# Fitting a minibinder to a chitin-binding domain protein

This site poses a problem of mixed chemistry. A target helix presents isoleucines, alanine and valine among charged side chains, beside a loop rich in nonpolar residues. A binder has to cover the oily surface while accommodating the charges around it.

The target is a chitin-binding type-3 domain-containing protein, possibly just one domain of it: MRNDILEQAQEIRTSIDSVTGTLADADAAKNPMLFLPWEADTKYAVGDRRRHGGKVYKCLQAHTSQADWEPPAVPALWVVVNVSSPGTIDDPIQASRGMEYEYGKYYLDPEDKKTYLCKRLNETGTIVLYYLPHELIGQYFEEVT

The starting binder has 63 residues and three helices: SRAQRLIEEFLKMFRSGKATEEELLEIFENILEEVKDDKEIYRIFYMEYKRLKVYLKVIRKLQ

All structures and binding effects here are computed, and would need experiments to confirm them. Each variant is compared with the parent sequence, meaning the best design so far. Swaps always refer to binder residues, and target residues are marked as such.

## 1. I44D

I44, on binder helix 3, only grazes target L6, A9 and R13. If I44D were the only difference from the parent sequence, would binding remain the same?

Prediction: Yes, roughly, so the parent stays. D44 still grazes target L6 and A9, while binder R51 loses its packing on target L34 and its proximity to target R13. Position 44 seems peripheral enough to tolerate a charge.

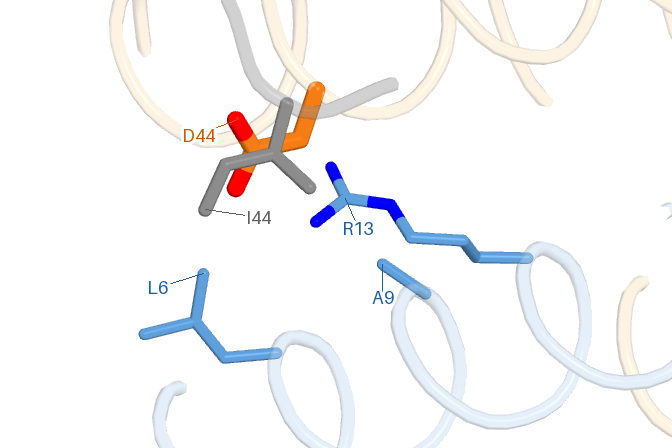
I44D near target L6, A9 and R13, with the old side chain gray, the new one orange and target residues blue. The close-ups each come from a single predicted structure, whose polar contacts are dashed; the text counts only contacts that most of the models share.

## 2. S1F, F28Y and I41K

S1 rests on target M1, F28 in helix 2 on target I12, and I41 in helix 3 on target R2 and I5. Would the binder bind better or worse after these swaps?

Prediction: Far worse. No reliable bound arrangement emerges. Lysine may be unwelcome beside a positive arginine and an oily isoleucine, but any of the three swaps could contribute.

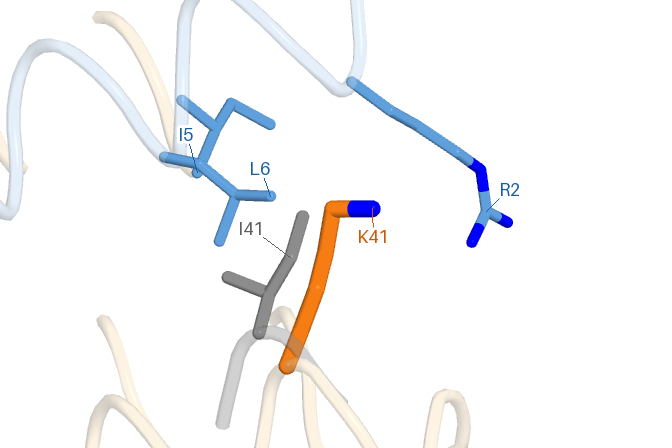
I41K with target R2, I5 and L6.

## 3. E8H, V54A and L62K

E8, on helix 1, brushes target Q8. On helix 3, V54 packs against target N31 and L34, and L62 hardly reaches target D27. Is this variant a stronger binder than the parent sequence, or a weaker one?

Prediction: A stronger one, and it becomes the parent. H8 still only brushes target Q8. A54 and binder K50 both meet target M33, A54 retains target L34, and K62 forms a salt bridge with target D27. The charge pair and a closer fit to the loop may both help, though their effects are not separated.

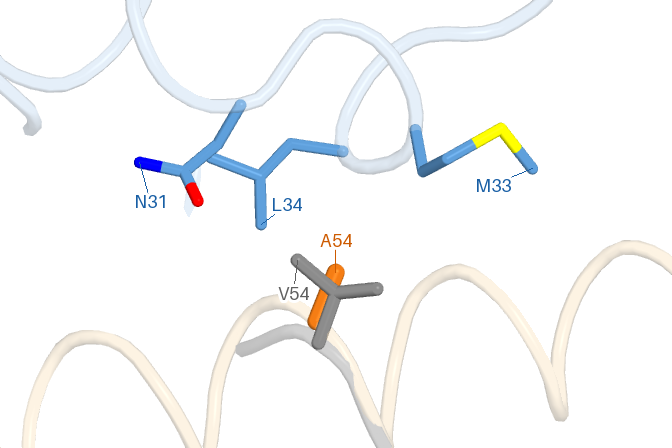
V54A with target N31, M33 and L34.

## 4. H8E

H8 makes only glancing contact with target Q8. If reverting it to glutamate were the only change, would binding remain the same?

Prediction: No, it would decrease, so H8 stays. E8 makes the same glancing contact, which leaves the loss unexplained. This reversal does show that histidine is favored over glutamate in the current parent.

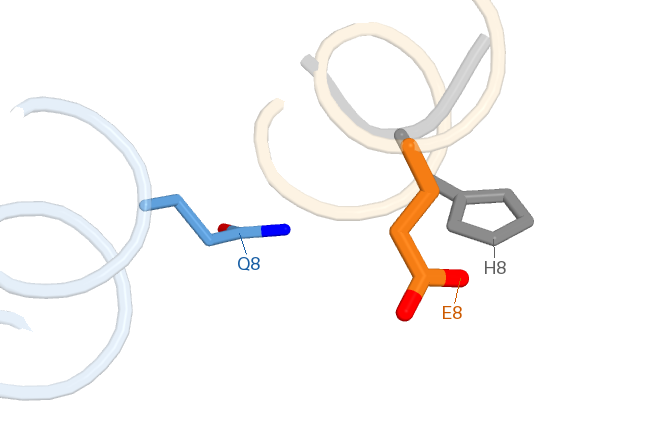
H8E beside target Q8.

## 5. L11G

L11, on helix 1, lies against target E11 and I12. Would the binder bind better or worse after L11G?

Prediction: Worse. G11 scarcely reaches target I12, binder R15 loses its salt bridge to target E11, and binder S1 leaves target M1. Glycine removes nonpolar packing and tends to loosen helices, either of which could account for the decline.

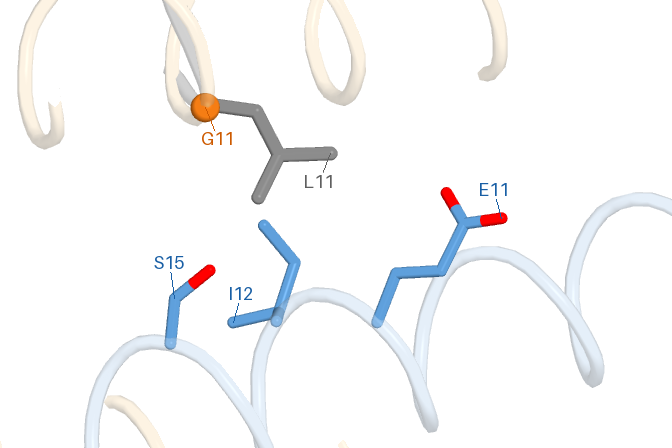
L11G with target E11, I12 and S15.

## 6. S1W

S1, at the binder's tip, touches target M1. Which better describes the S1W variant: a stronger binder than the parent sequence, or a weaker one?

Prediction: A weaker one. W1 settles on target I5 instead, as does binder Q4. The contacts offer no clear reason for the loss, but extra nonpolar contact does not guarantee a gain.

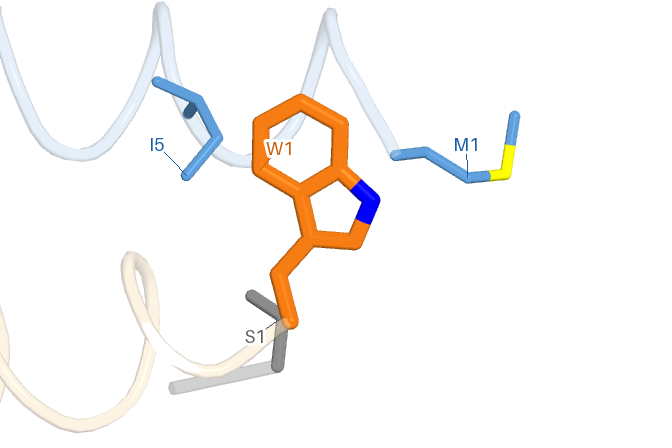
S1W with target M1 and I5.

## 7. Q4R, F28V and R51P

Q4 packs on target Q8 and shares a backbone hydrogen bond with it, while F28 covers target I12. R51, on helix 3, lies against target I16 and L36, near the like charge of target R13. It also forms a salt bridge with target D17 and a hydrogen bond to the backbone of target L34. With these three swaps, would binding remain the same?

Prediction: No, it would fall sharply, with no dependable placement on the target. Proline cannot make arginine's polar contacts and disrupts helices, making it a suspect, though the other swaps may share the blame.

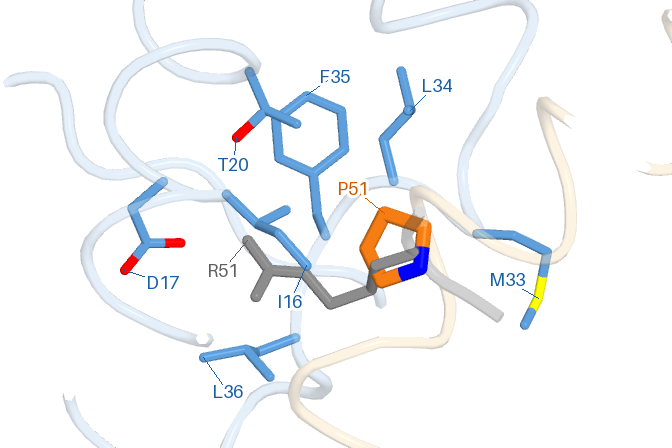
R51P, laid onto the earlier design's pose, with target I16, D17, L34 and L36.

## 8. E48D

E48, on helix 3, packs against target I12 and R13 and forms a salt bridge with that arginine. Would the binder bind better or worse after E48D?

Prediction: Much better, and this is the new parent. D48 keeps the salt bridge and packs on target R13 and I16. Binder R51 gains a hydrogen bond to target T20, although F14 loses target I16 and S1 loses target M1. Aspartate offers the same charge with one less carbon, which probably lets helix 3 sit more snugly.

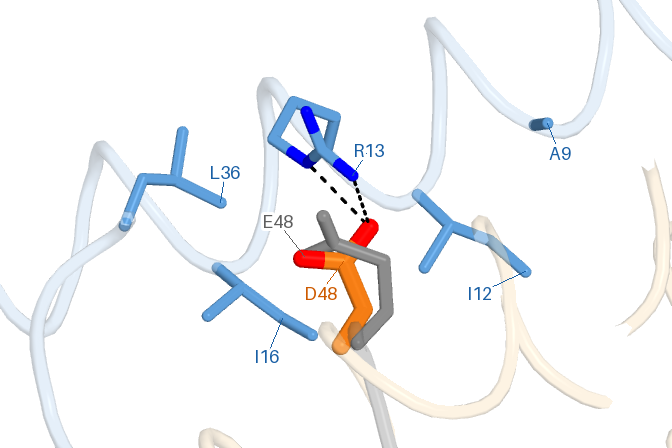
E48D with target I12, R13 and I16.

## 9. A3L, L11K and R51N

A3 skims target I5, and L11 packs on target E11 and I12. R51 links target D17, T20 and the L34 backbone. Is this variant a stronger binder than the parent sequence, or a weaker one?

Prediction: A far weaker one, whose bound position is unresolved. Asparagine lacks arginine's reach and charge, and lysine brings a charge toward oily target I12. Both are plausible costs, but neither is tested alone.

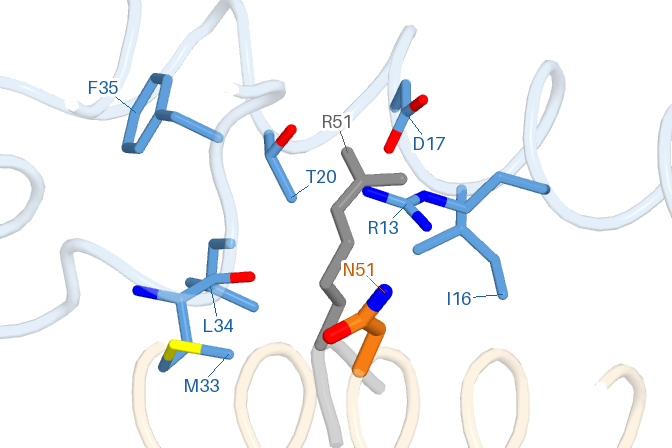
R51N with target I16, D17, T20 and L34.

## 10. F28Y, I44F and R51E

F28 contacts target I12, I44 grazes target L6, A9 and R13, and R51 pairs with target D17. With all three replaced, would binding remain the same?

Prediction: No, it would drop steeply, and no convincing complex forms. Glutamate at 51 would face acidic target D17, potentially turning attraction into repulsion. Added bulk at 28 and 44 could also matter.

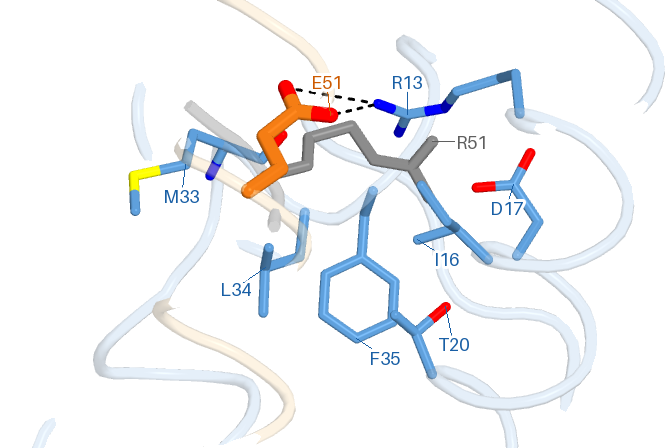
R51E with target R13, D17, T20 and L34.

## 11. F10D, M47H and Y55W

F10, on helix 1, packs against target I12. On helix 3, M47 touches target P37, and Y55 covers target V19 and L23. Would the binder bind better or worse after these swaps?

Prediction: Far worse. The binder shifts, and its Q4 and I7 leave target Q8. D10 now meets target V19, and H47 meets target L36 and P37. W55 spreads over target I16, V19, T20, L23 and L34, hydrogen bonding to T20. Exchanging a nonpolar ring for a charge at 10 may outweigh that broader coverage, though the cause is not isolated.

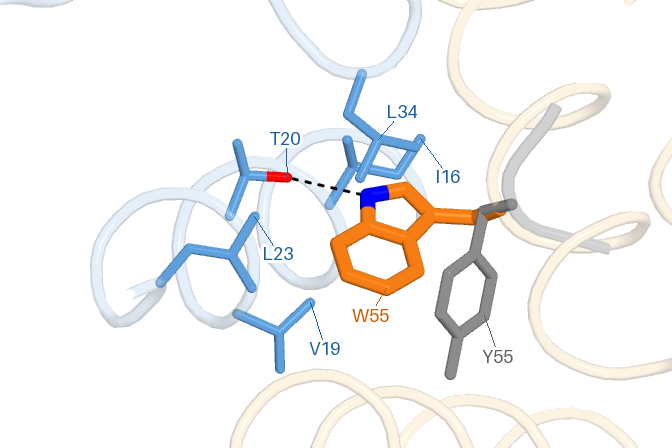
Y55W with target I16, V19, T20, L23 and L34, the old binder laid onto the new pose.

## 12. R15K, D48E and A54V

R15 forms a salt bridge with target E11. D48 forms one with target R13 and touches target I16, while A54 fits against target M33 and L34. Is this variant a stronger binder than the parent sequence, or a weaker one?

Prediction: A much weaker one. K15 preserves its bridge, but E48 packs on target I12 and R13 without one. V54 keeps only target L34, and binder R51 loses its bond to target T20. This fits the earlier preference for aspartate at 48, although the other swaps may add to the loss.

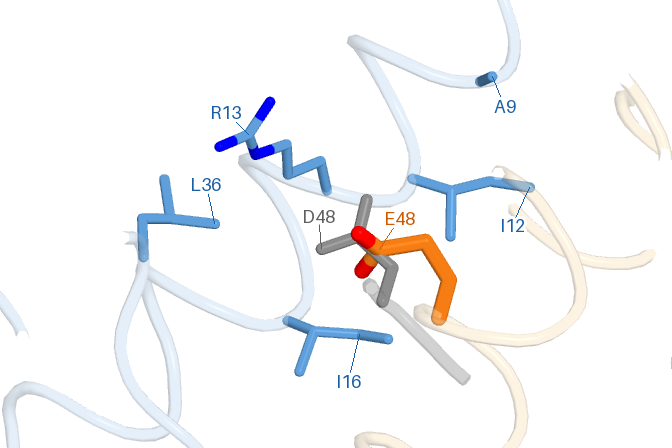
D48E with target I12, R13 and I16.

## 13. I41W, R51A and Y55M

I41 packs on target R2 and I5, R51 spans the target's helix and loop, and Y55 covers target V19 and L23. With these swaps, would binding remain the same?

Prediction: No, it would decrease greatly, leaving no trustworthy docked structure. Alanine cannot supply the polar links of R51. Crowding at 41 and loss of the ring at 55 are other possible causes.

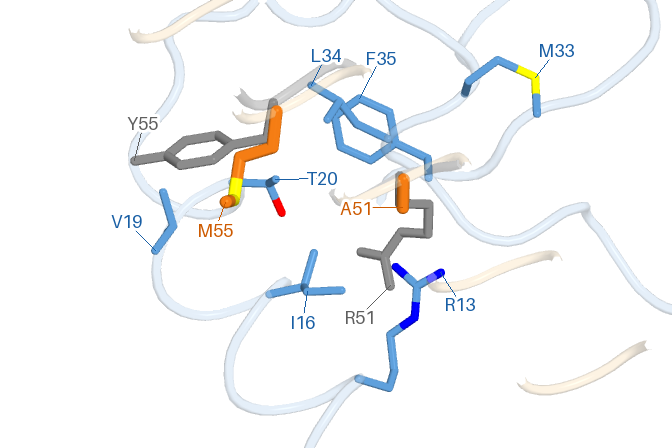
R51A and Y55M with target I16, V19, T20 and L34.

## 14. Q4Y, F45Y and A54L

Q4 touches target I5 and Q8, F45 on helix 3 covers target I5, A9 and I12, and A54 meets target M33 and L34. Would the binder bind better or worse after these swaps?

Prediction: Neither, it should be similar, and the parent stays. Y4 packs on target D4 and Q8, keeping the backbone bond to Q8. Y45 retains its packing and adds hydrogen bonds to the target backbone at I5 and A9. L54 keeps both neighbors, while binder V58 loses target N31. Largely preserved packing may explain the tolerance, or gains and losses may cancel.

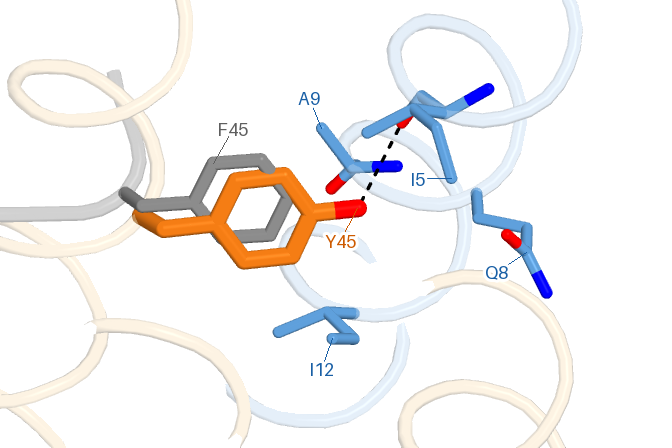
F45Y with target I5, Q8, A9 and I12.

## 15. F28Y, K50E and R51I

F28 rests on target I12 and K50 on target M33, while R51 bonds to target D17, T20 and L34. Is this variant a stronger binder than the parent sequence, or a weaker one?

Prediction: A weaker one. Y28 still packs on target I12, but E50 has no lasting partner. I51 lies against target L34, F35 and L36 without the polar links, and binder A54 and V58 lose their loop contacts at target L34 and N31. Nonpolar packing may replace only part of arginine's role, though K50E and F28Y cloud the comparison.

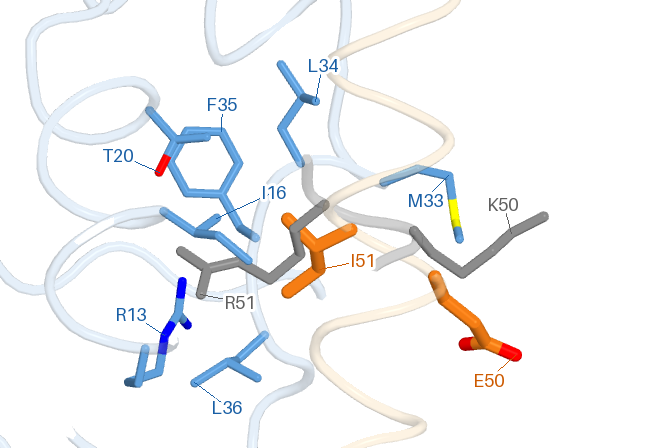
R51I and K50E with target M33, L34, F35 and L36.

## 16. I41E, I44L and F45W

I41 contacts target R2 and I5, I44 skims target L6, A9 and R13, and F45 covers target I5, A9 and I12. With these neighbors replaced, would binding remain the same?

Prediction: No, it would be far lower, and the binder cannot be reliably placed. Tryptophan may be too large here, or glutamate too polar for target I5. This variant cannot separate the possibilities.

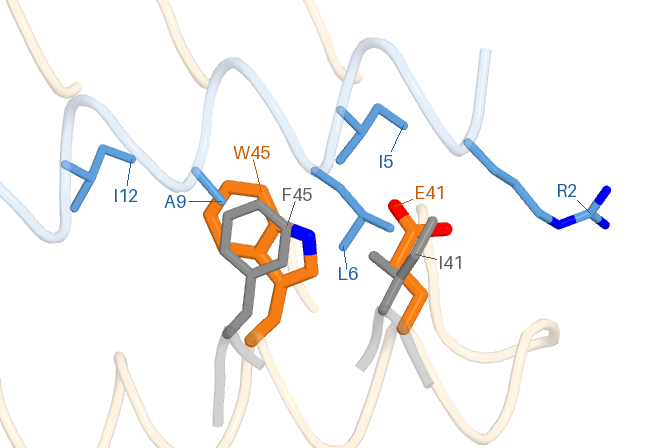
F45W and I41E with target R2, I5, A9 and I12.

## 17. A3M, I41L and F45K

A3 just reaches target I5, I41 packs on target R2 and I5, and F45 lies across target I5, A9 and I12. Would the binder bind better or worse after these swaps?

Prediction: Worse. M3 packs on target I5, and L41 moves to target L6. K45 touches target A9 and hydrogen bonds to its backbone, but loses both isoleucines and approaches positive target R13. Lost nonpolar coverage and repulsion are likely contributors, though the swaps act together.

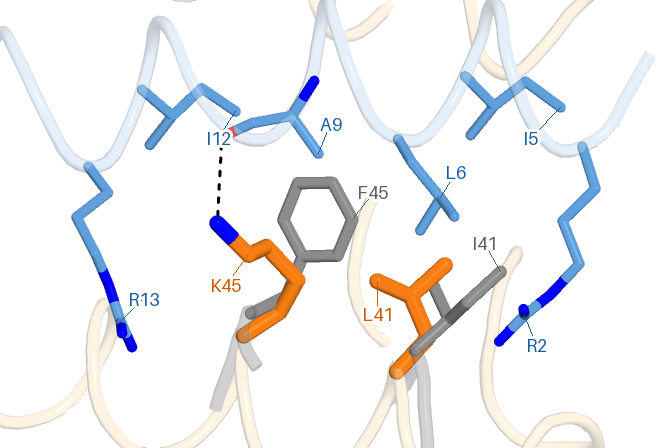
F45K and I41L with target I5, L6, A9, I12 and R13.

## 18. E34D

E34, on helix 2, has no persistent contact with the target. Is the E34D variant a stronger binder than the parent sequence, or a weaker one?

Prediction: Neither; it binds about equivalently, and the parent stays. D34 also has no steady partner. Shortening an acid probably matters little away from the interface.

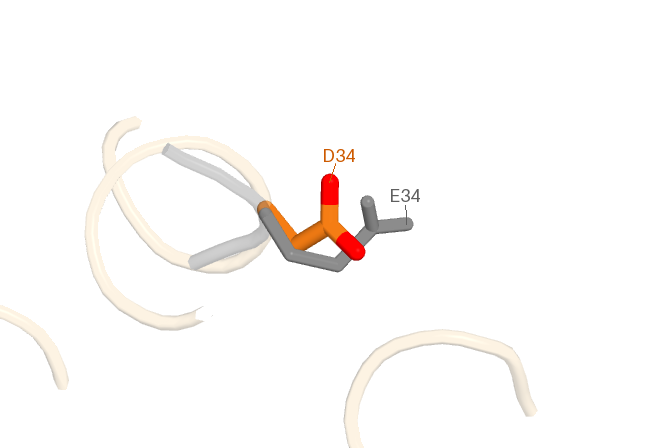
E34D, with no target residue close enough to be drawn.

## What this target wants from a binder

The best design is variant 8, which carries E8H, E48D, V54A and L62K. It has a confidently modelled interface and is predicted to bind far better than the starting design.

Its sequence is: SRAQRLIHEFLKMFRSGKATEEELLEIFENILEEVKDDKEIYRIFYMDYKRLKAYLKVIRKKQ

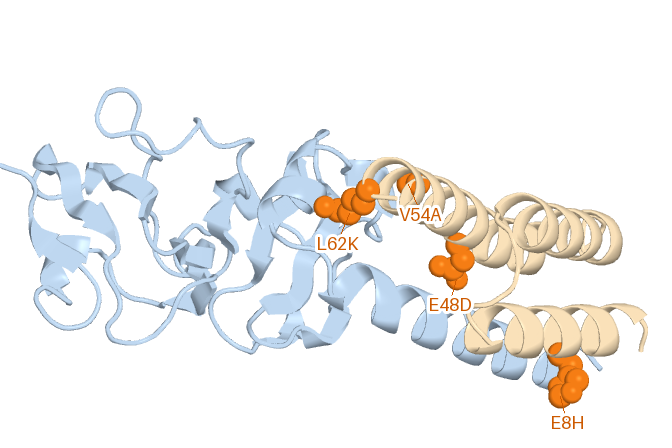
The final complex, with the target pale blue, the binder pale orange and side chains that differ from the start as orange spheres.

The predictions favor nonpolar coverage of the target helix. Binder I7, F10, L11, F28 and F45 surround target I12, I41 meets target I5, and F14 and Y55 cover target V19. Position 45 appears to suit phenylalanine or tyrosine.

They also favor well-placed charges. The clearest preference is for a short acid, D48, against target R13. Beside it, R51 reaches target D17, T20 and the L34 backbone. Every variant replacing it fares worse, although each carries other swaps too. Binder R15, D38 and K62 add salt bridges to target E11, R2 and D27. Histidine is preferred to glutamate at 8, for reasons the contacts leave open.

The predictions argue against glycine at 11, tryptophan at 1 and glutamate at 48. Combined swaps also suggest avoiding charges at nonpolar positions 10, 11, 41 and 45. Aspartate is tolerated at 34 and 44, where the binder has little or no contact with the target.